# Fitting a Nanobody to a PadR Regulator

How can one binder suit a surface where aromatic rings and aliphatic side chains lie beside charged groups? It must cover the nonpolar parts without burying charges that lack partners. That is the problem at this site on a bacterial DNA-binding PadR family transcriptional regulator. All structures and binding outcomes here are computed rather than measured.

Target sequence: MAFRGDTEALILATLSGGPQHGYEITRRVNGLDGMKIQDGQLYPILHRLESEGMITAEWVPQEGKPARKVYRLTEAGGKKLEEKRTDWETFASSVSALLAKPEVRNA

Starting nanobody: EVQLVESGGGLVQAGGSLRLSCAASGSTSDILQMGWYRQAPGKQRVVVASIADDDITKYSNSVKGRFTISRDNAKNTVYLQMNSLKPEDTAVYYCWLENILDKDYWGQGTQVTVSS

Backbone model:
């Protein structure tokens, strides 16, 4: 729920294991059940994260081809991802506790 | 889905100039970079010049100082100004576009022939 509505956090999470290009970011997010980055959605989000200093981009050389744009998490992006992960864990724990509780009576 | 339409090729004498144009249409909201490749007879297709979405340009060493790539964002059109043309620039020139998902799109190519 919280992470489903926070596509930026999911994109940051795809980068926590190392640099990724746009196809791989999309593939990883869309691999989550019920998640889909819509057409035209990825570019503006990556641009915003870059402008905010949460990710950086590097043009990686390829033999005989123009360079490929690869994104990586910055230190600030890593801190933002950690905040998001902590918020999710707190929320998920609260939801799990609520779902496990017997019926609450208000009398 | 993107369609690329090139124009501006032709026959020119060495030392002359040509300007190639390539207009992109279709799903153009997530273009990462555009550019030009060329393929000389019997050779592999190789990159000539590229321009990224932040307007950073790159050129192969064989064309630096002679060719200039530019872009008109309002029209999703890229241009290649080719000056001081040499016979070794003779090739089919292909417009190329890469989107944010790393998909490549190609034009049909336009012939450039530089006579000595």
């Amino acid at each position: 729920m919280a992470f489903r509505g926070d596509t930026e956090a999911l994109i940051l999470a795809t980068l926590s294991g190392g640099p990724q290009h746009g196809y791989e970011i999309t593939r990883r997010v869309n691999g989550l059940d019920g998640m889909k980055i819509q057409d035209g959605q990825l570019y503006p989000i990556l641009h915003r994260l870059e402008s905010e200093g949460m990710i950086t981009a590097e043009w990686v050389p390829q033999e005989g081809k123009p360079a490929r744009k690869v994104y990586r998490l910055t230190e600030a992006g890593g801190k933002k991802l950690e905040e998001k992960r902590t918020d999710w864990e707190t929320f998920a724990s609260s939801v799990s506790a609520l779902l496990a509780k017997p019926e609450v009576r208000n009398a | 889905e993107v369609q690329l339409v090139e124009s501006g090729g032709g026959l020119v004498q060495a030392g002359g100039s040509l300007r190639l144009s390539c207009a992109a249409s279709g799903s153009t909201s997530d273009i990462l970079q555009m550019g030009w490749y060329r393929q000389a007879p019997g050779k592999q297709r190789v990159v000539v010049a590229s321009i990224a979405d932040d307007d950073i340009t790159k050129y192969s060493n064989s064309v630096k100082g002679r060719f200039t790539i530019s872009r008109d964002n309002a029209k999703n059109t890229v241009y290649l100004q080719m000056n001081s043309l040499k016979p070794e620039d003779t090739a089919v020139y292909y417009c190329w576009l890469e989107n944010i998902l790393d998909k490549d799109y190609w034009g049909q190519g336009t012939q450039v022939t530089v006579s000595s």

Numbering is sequential along each chain and follows no antibody scheme. Initially, the nanobody's CDR1 and CDR2 loops meet target Tyr43, Trp59 and Lys69, CDR3 lies against target helices, and the framework touches target Pro66.

## 1. Ser29→Phe/Asp30→Ser/Asp53→Glu

Would these CDR1 and CDR2 substitutions make predicted binding worse or better? Far worse. Originally, Asp30 rests on target Tyr43, while Asp53 hydrogen-bonds to that tyrosine and pairs with target Lys69. The variant cannot be placed reliably, so the cause is unclear.

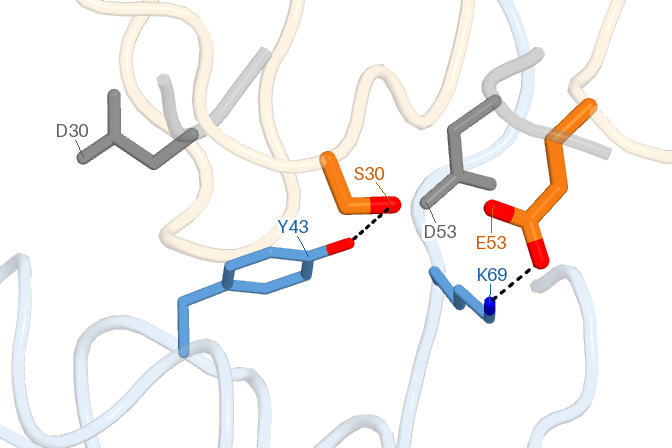
Asp53→Glu/Asp30→Ser near target Tyr43 and Lys69, with old side chains gray, new ones orange and target residues blue. Only one of the repeated predictions is pictured each time, with dashes for its possible hydrogen bonds; a bond that most other predictions lack is treated as absent in the text.

## 2. Asp53→Glu/Lys58→Phe/Lys103→Arg

If these substitutions were made, would binding suffer? Yes, it is predicted to, and the starting design remains the current lead. Beforehand, Lys58 in CDR2 only grazes target Trp59, and Lys103 in CDR3 has no steady partner. No dependable pose emerges to explain the loss.

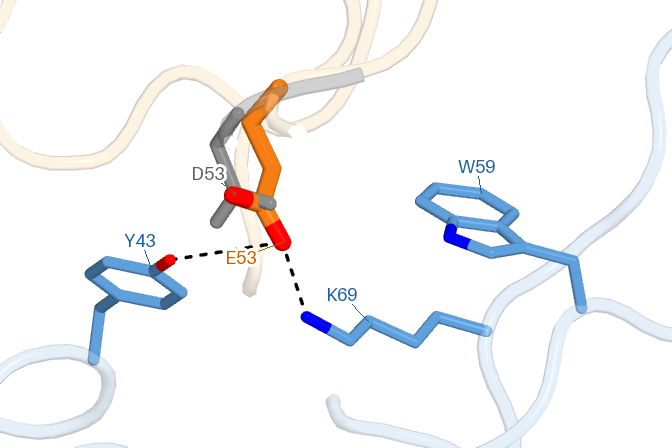
Asp53→Glu near target Tyr43, Trp59 and Lys69.

## 3. Leu32→Ile/Lys58→Phe/Asp102→Glu

Will the target be bound less tightly after these substitutions? No, more tightly in the prediction, and all three carry forward. Ile32 in CDR1 keeps target Trp59 and Lys69 and adds Tyr43, while Phe58 lies against target Lys65. In CDR3, residue 102 trades hydrogen bonds to target His21 and Tyr23 for a salt bridge with Arg68, plausibly through glutamate's longer reach.

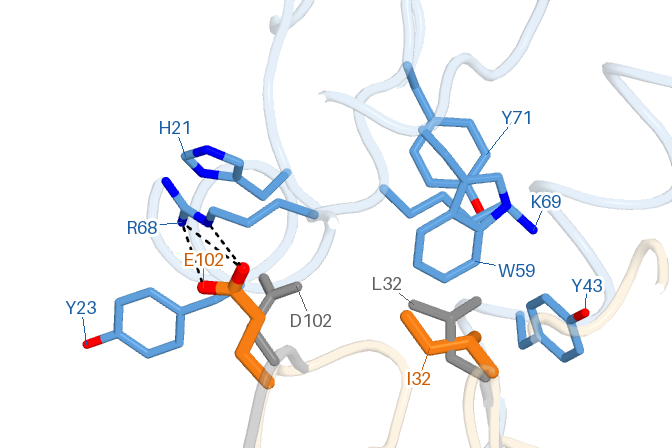
Asp102→Glu/Leu32→Ile near target His21, Tyr43, Trp59 and Arg68.

## 4. Gln33→Tyr/Trp96→Met/Ile100→Trp

Would this variant bind worse or better than the current lead? Far worse, by computation, with no reliable pose. In the lead, Gln33 of CDR1 hydrogen-bonds to the target's Ala67 backbone. In CDR3, Trp96 touches target Pro66, and Ile100 nestles among target Leu42, Tyr43, Leu46 and Tyr71, where tryptophan may be too bulky.

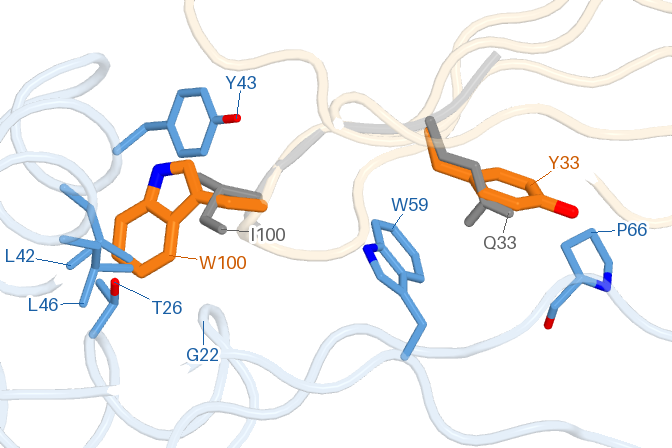
Ile100→Trp/Gln33→Tyr overlaid on the earlier pose, near target Leu42, Tyr43 and Trp59.

## 5. Asp53→Tyr/Asp54→Glu/Phe58→Tyr

If CDR2 were changed this way, would binding suffer? Yes, modelled binding weakens. Tyr53 loses aspartate's bonds to target Tyr43 and Lys69. Glu54 takes over the salt bridge and Tyr58 adds target Pro66, but binder Ile32 slips off target Lys69. The gains apparently fail to cover the losses.

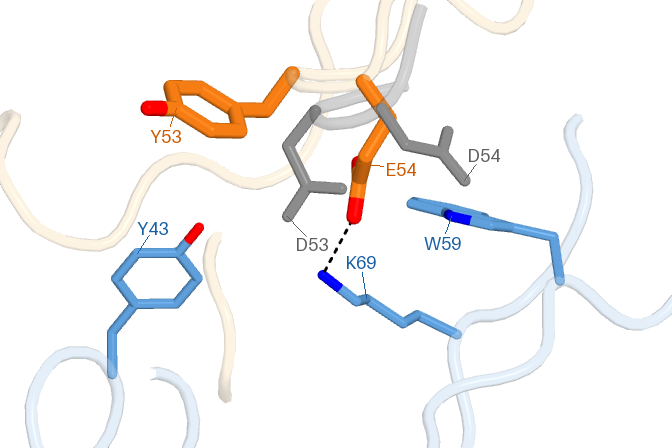
Asp53→Tyr/Asp54→Glu near target Tyr43, Trp59 and Lys69.

## 6. Ser29→Gly/Ile32→Asp/Ser50→Arg

Will this variant hold the target less tightly? Yes, far less tightly as computed, and its placement is uncertain. Charges replace Ile32, which touches target Tyr43, Trp59 and Lys69, and CDR2's Ser50, which touches target Pro66. Stripping water from those charges may be costly.

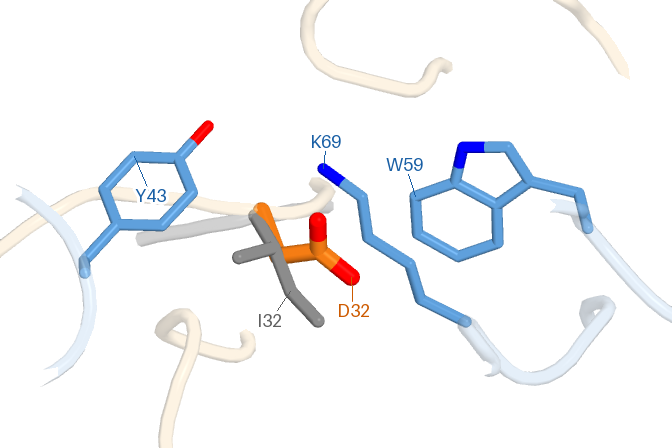
Ile32→Asp overlaid on the earlier pose, near target Tyr43, Trp59 and Lys69.

## 7. Asp53→Glu/Ile100→Val/Leu101→Lys

Would these substitutions make binding worse or better? Worse, the prediction says. Glu53 preserves aspartate's bonds, while the smaller Val100 loses target Leu46 and Tyr71 but gains a backbone hydrogen bond to Tyr23. Lys101 keeps leucine's contact with target Thr26 and adds bonds to Asp39 and the Ile37 backbone. These may not repay the cost of desolvating lysine.

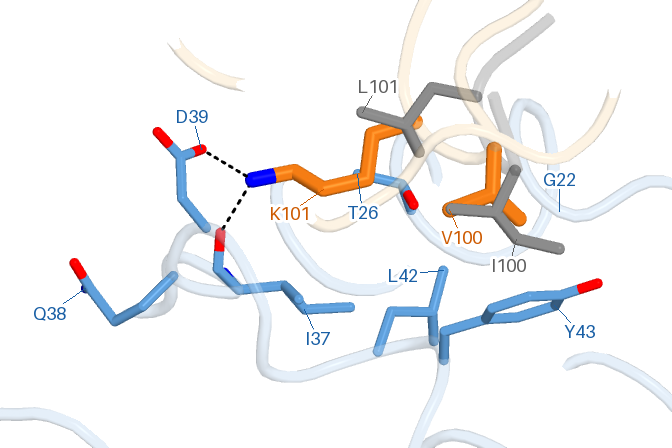
Ile100→Val/Leu101→Lys near target Thr26, Ile37, Asp39 and Leu42.

## 8. Ile31→Arg/Ile100→Val/Lys103→Arg

With these CDR1 and CDR3 substitutions, would binding suffer? No, predicted binding improves, and this variant becomes the current lead. Neither arginine finds a firm partner, and Val100 again touches less than isoleucine. Elsewhere, binder Asp54 and Ile56 engage target Trp59 and binder Phe58 reaches target Gly64, though binder Asp53 loses its salt bridge. The benefit may be indirect.

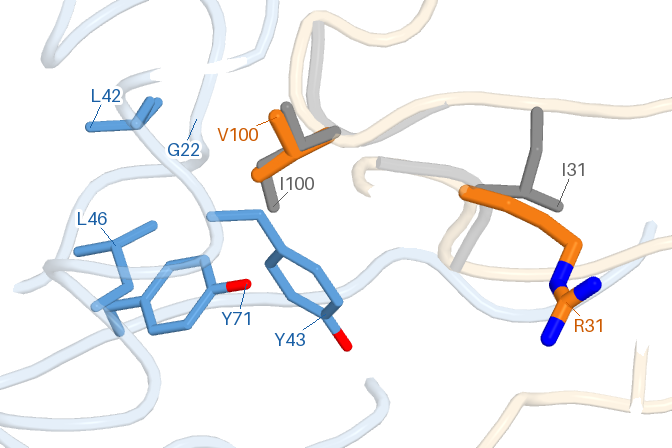
Ile100→Val/Ile31→Arg near target Leu42, Tyr43, Leu46 and Tyr71.

## 9. Ser29→Ile/Gln33→Glu/Ser50→Gly/Leu101→Asn

Will the target be bound less tightly after these substitutions? Yes, much weaker binding is predicted, with no trustworthy pose. Glutamate lacks the amide donor that Gln33 presumably offers the target's Ala67 backbone. Gly50 also removes the side chain beside target Pro66, and Asn101 replaces a nonpolar neighbor of target Thr26.

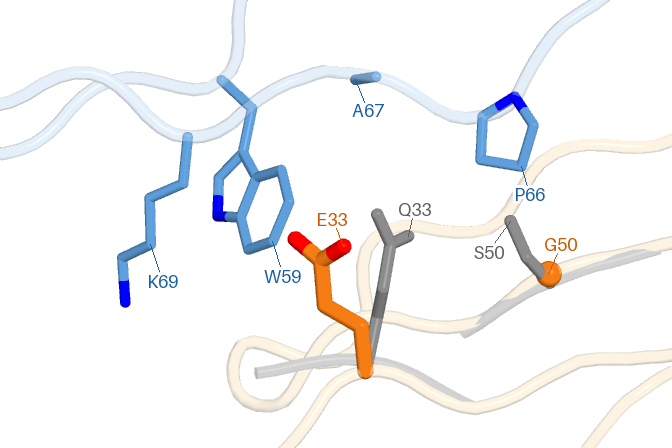
Gln33→Glu/Ser50→Gly overlaid on the earlier pose, near target Trp59, Pro66 and Ala67.

## 10. Ser29→Ala/Arg31→Tyr/Ser50→Asp/Asp53→Pro

Would this variant be a worse binder or a better one? Far worse as modelled, with its placement unresolved. Binder residues 29, 31 and 53 only brush the target in the current lead. A charge beside target Pro66, or a proline constraining CDR2, could be responsible.

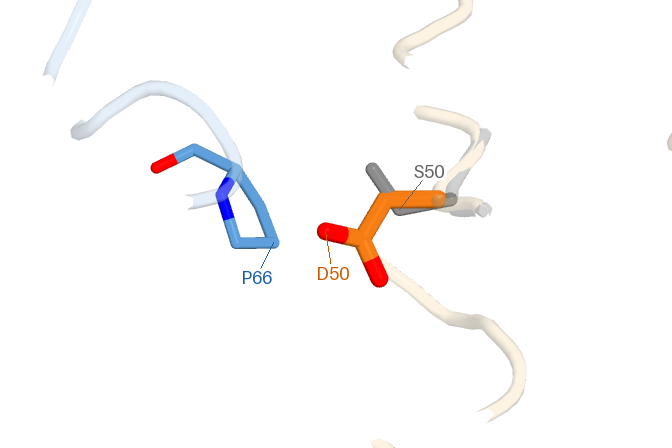
Ser50→Asp overlaid on the earlier pose, near target Pro66.

## 11. Ser29→Trp/Asp54→Tyr/Phe58→Ser

If these substitutions were made, would binding suffer? Yes, it is expected to. Trp29 covers target Gly40, Tyr43 and Pro44, going well beyond serine. However, Tyr54 gives up the hydrogen bond to target Trp59, and Ser58 abandons the target's Gly64–Pro66 loop, losses that seem to matter more.

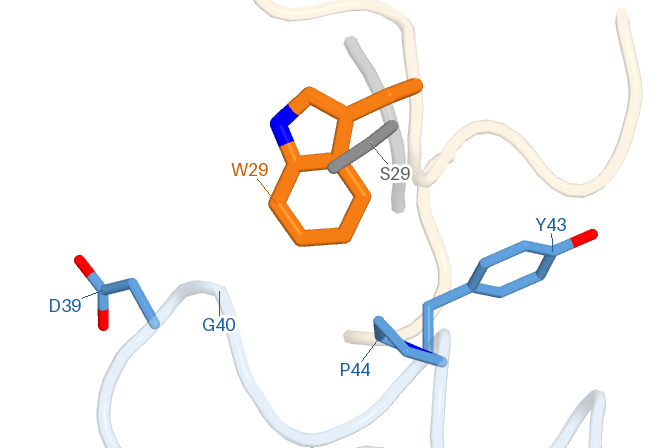
Ser29→Trp near target Gly40, Tyr43 and Pro44.

## 12. Arg31→Pro/Phe58→Leu/Arg103→Phe

Will this variant grip less tightly? Yes, by prediction. Binder residues 31 and 103 make little or no contact before or after. Leu58 touches target Ala67 instead of Gly64, Lys65 and Pro66, suggesting that a flat ring suits this loop better. CDR2 also loses contacts with target Trp59.

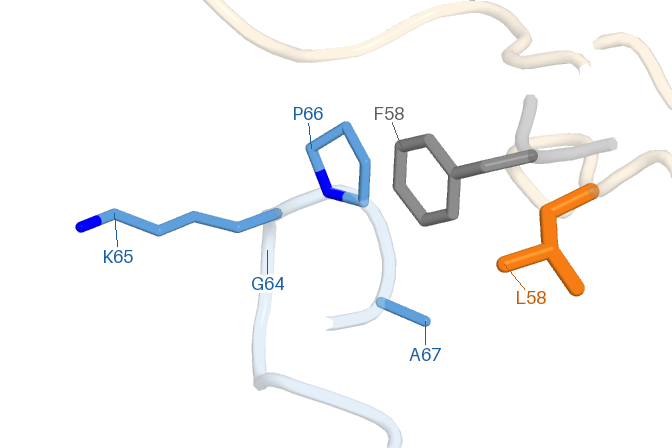
Phe58→Leu near target Gly64, Lys65, Pro66 and Ala67.

## 13. Ser29→Ala/Gln33→Asp/Phe58→Arg

Would these substitutions leave binding worse or better? Far worse in the model, and no convincing pose remains. Asp33 probably cannot reproduce glutamine's hydrogen bond to target Ala67, while Arg58 would bring positive charge toward target Lys65, where phenylalanine rests.

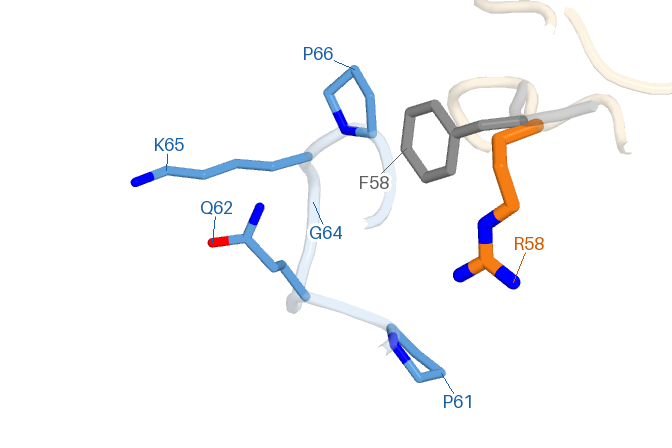
Phe58→Arg overlaid on the earlier pose, near target Gly64, Lys65 and Pro66.

## 14. Asp30→Ser/Asp53→Glu/Asp54→Gly/Leu101→Phe

If all three loops were changed this way, would binding suffer? No, computed binding improves, and this variant becomes the current lead. Where leucine meets target Thr26, Phe101 also spans Gly22, Asp39, Leu42 and Tyr43, plausibly filling the space between helices. Glu53 touches target Trp59 and restores the salt bridge to Lys69. Binder residue 30 shifts from target Gly40 to Tyr43, while Gly54 lets go of target Trp59. No substitution can be credited alone.

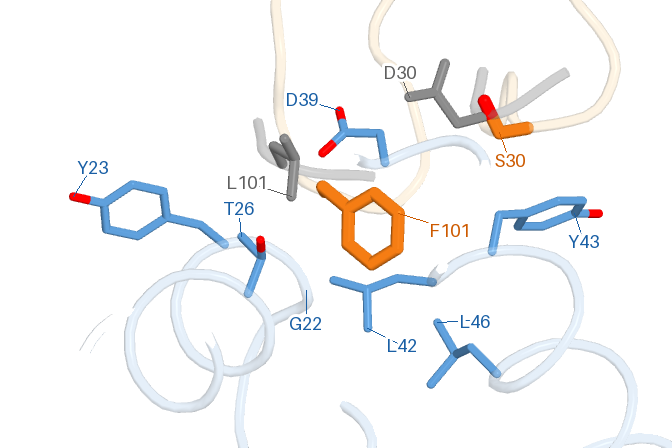
Leu101→Phe/Asp30→Ser near target Gly22, Thr26, Asp39, Leu42 and Tyr43.

## 15. Ser50→Lys/Asn99→Ser/Phe101→Asp

Will the target be held less tightly now? Yes, far less tightly by prediction, without a reliable pose. In the current lead, CDR3's Asn99 hydrogen-bonds to target Asp39, which Phe101 also touches. Asp101 might repel that carboxylate, Ser99 may fall short of it, and Lys50 could crowd target Pro66.

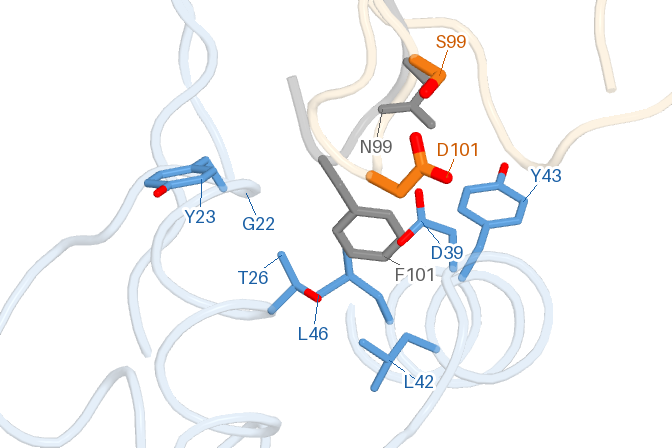
Phe101→Asp/Asn99→Ser overlaid on the earlier pose, near target Thr26, Asp39 and Leu42.

## 16. Ser30→Lys/Glu53→Asp/Phe58→Asn/Glu102→Asp

Would this variant bind worse or better? Far worse, as computed, and its position is uncertain. Shorter acids might weaken the salt bridges to target Lys69 and Arg68, although Asp53 makes its bridge in earlier designs. Asn58 also removes the ring lying along the target's loop.

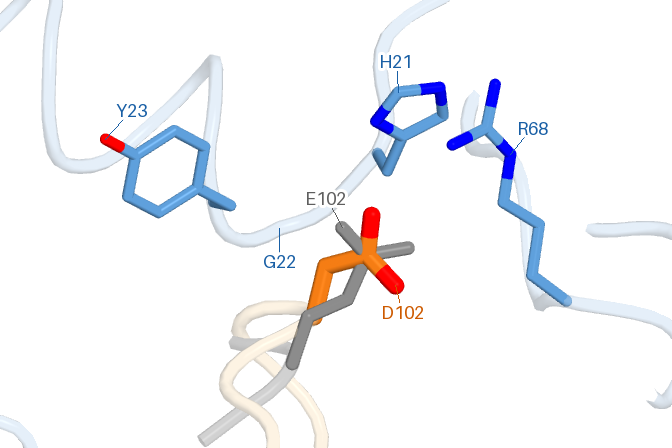
Glu102→Asp near target His21, Tyr23 and Arg68.

## 17. Phe58→Tyr/Val100→Phe/Phe101→His

If these rings were introduced, would binding suffer? Yes, predicted binding falls sharply, leaving no dependable pose. Phe100 may overfill valine's place against target Tyr43 and Tyr71, and the more polar His101 may cover the helices poorly.

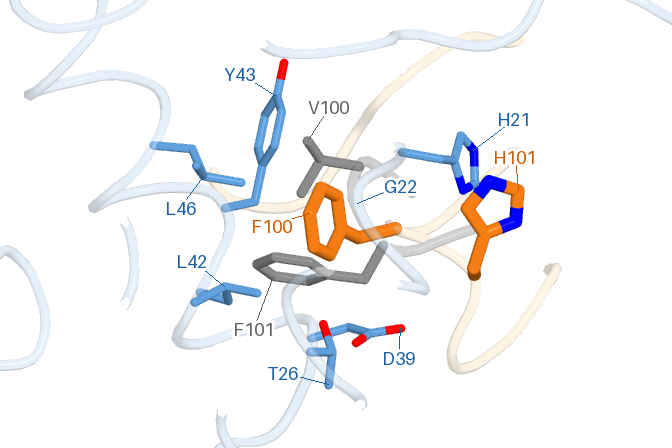
Val100→Phe/Phe101→His near target Thr26, Leu42 and Tyr43.

## 18. Ile32→Leu/Phe101→Tyr/Glu102→Leu

Will the target be bound less tightly after these substitutions? Yes, far less tightly in the model. Tyr101 hydrogen-bonds to the target's Asp39 backbone but loses most of phenylalanine's packing, perhaps to accommodate its hydroxyl. Leu102 forfeits the salt bridge with target Arg68, and Leu32 only skims target Trp59 and Lys69.

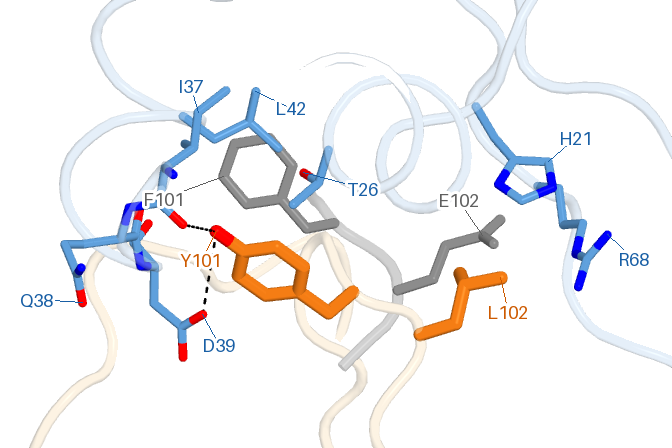
Phe101→Tyr/Glu102→Leu near target His21, Asp39 and Arg68.

## What the target wants

Variant 14 is the best overall, with a confidently modelled interface and far better predicted binding than the start. It carries Asp30→Ser/Ile31→Arg/Leu32→Ile/Asp53→Glu/Asp54→Gly/Lys58→Phe/Ile100→Val/Leu101→Phe/Asp102→Glu/Lys103→Arg.

Final sequence: EVQLVESGGGLVQAGGSLRLSCAASGSTSSRIQMGWYRQAPGKQRVVVASIAEGDITFYSNSVKGRFTISRDNAKNTVYLQMNSLKPEDTAVYYCWLENVFERDYWGQGTQVTVSS

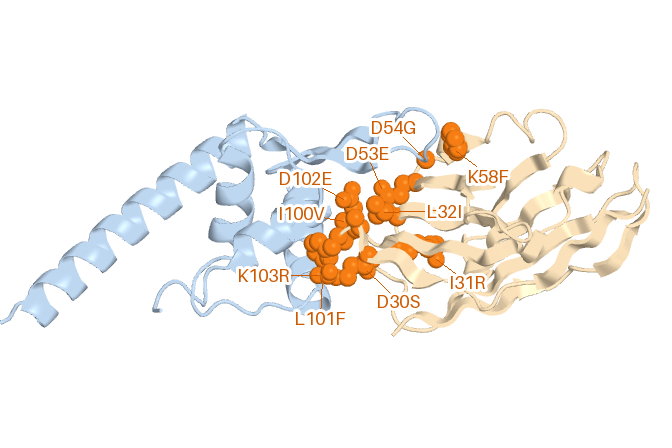
The final complex, with the target pale blue, the binder pale orange and side chains that differ from the start as orange spheres.

Because substitutions come in groups, preferences at single positions are inferences. Against the target's helices, the predictions favor a compact aliphatic residue at binder position 100 and phenylalanine at 101. Around target Trp59 and the Gly64–Ala67 loop, they favor binder Ile32, Gln33, Ser50 and Phe58, supported by Val47, Ala52, Ile56 and Trp96. Nearby charges find partners: binder Glu53 with target Lys69, binder Glu102 with target Arg68, and binder Asn99 and Arg103 with target Asp39.

The predictions disfavor aromatic bulk at binder position 100, polar groups at 101, charges at 32 or 50, and replacing Gln33 or Phe58. Above all, they favor designs that keep close nonpolar packing while pairing the charges around it.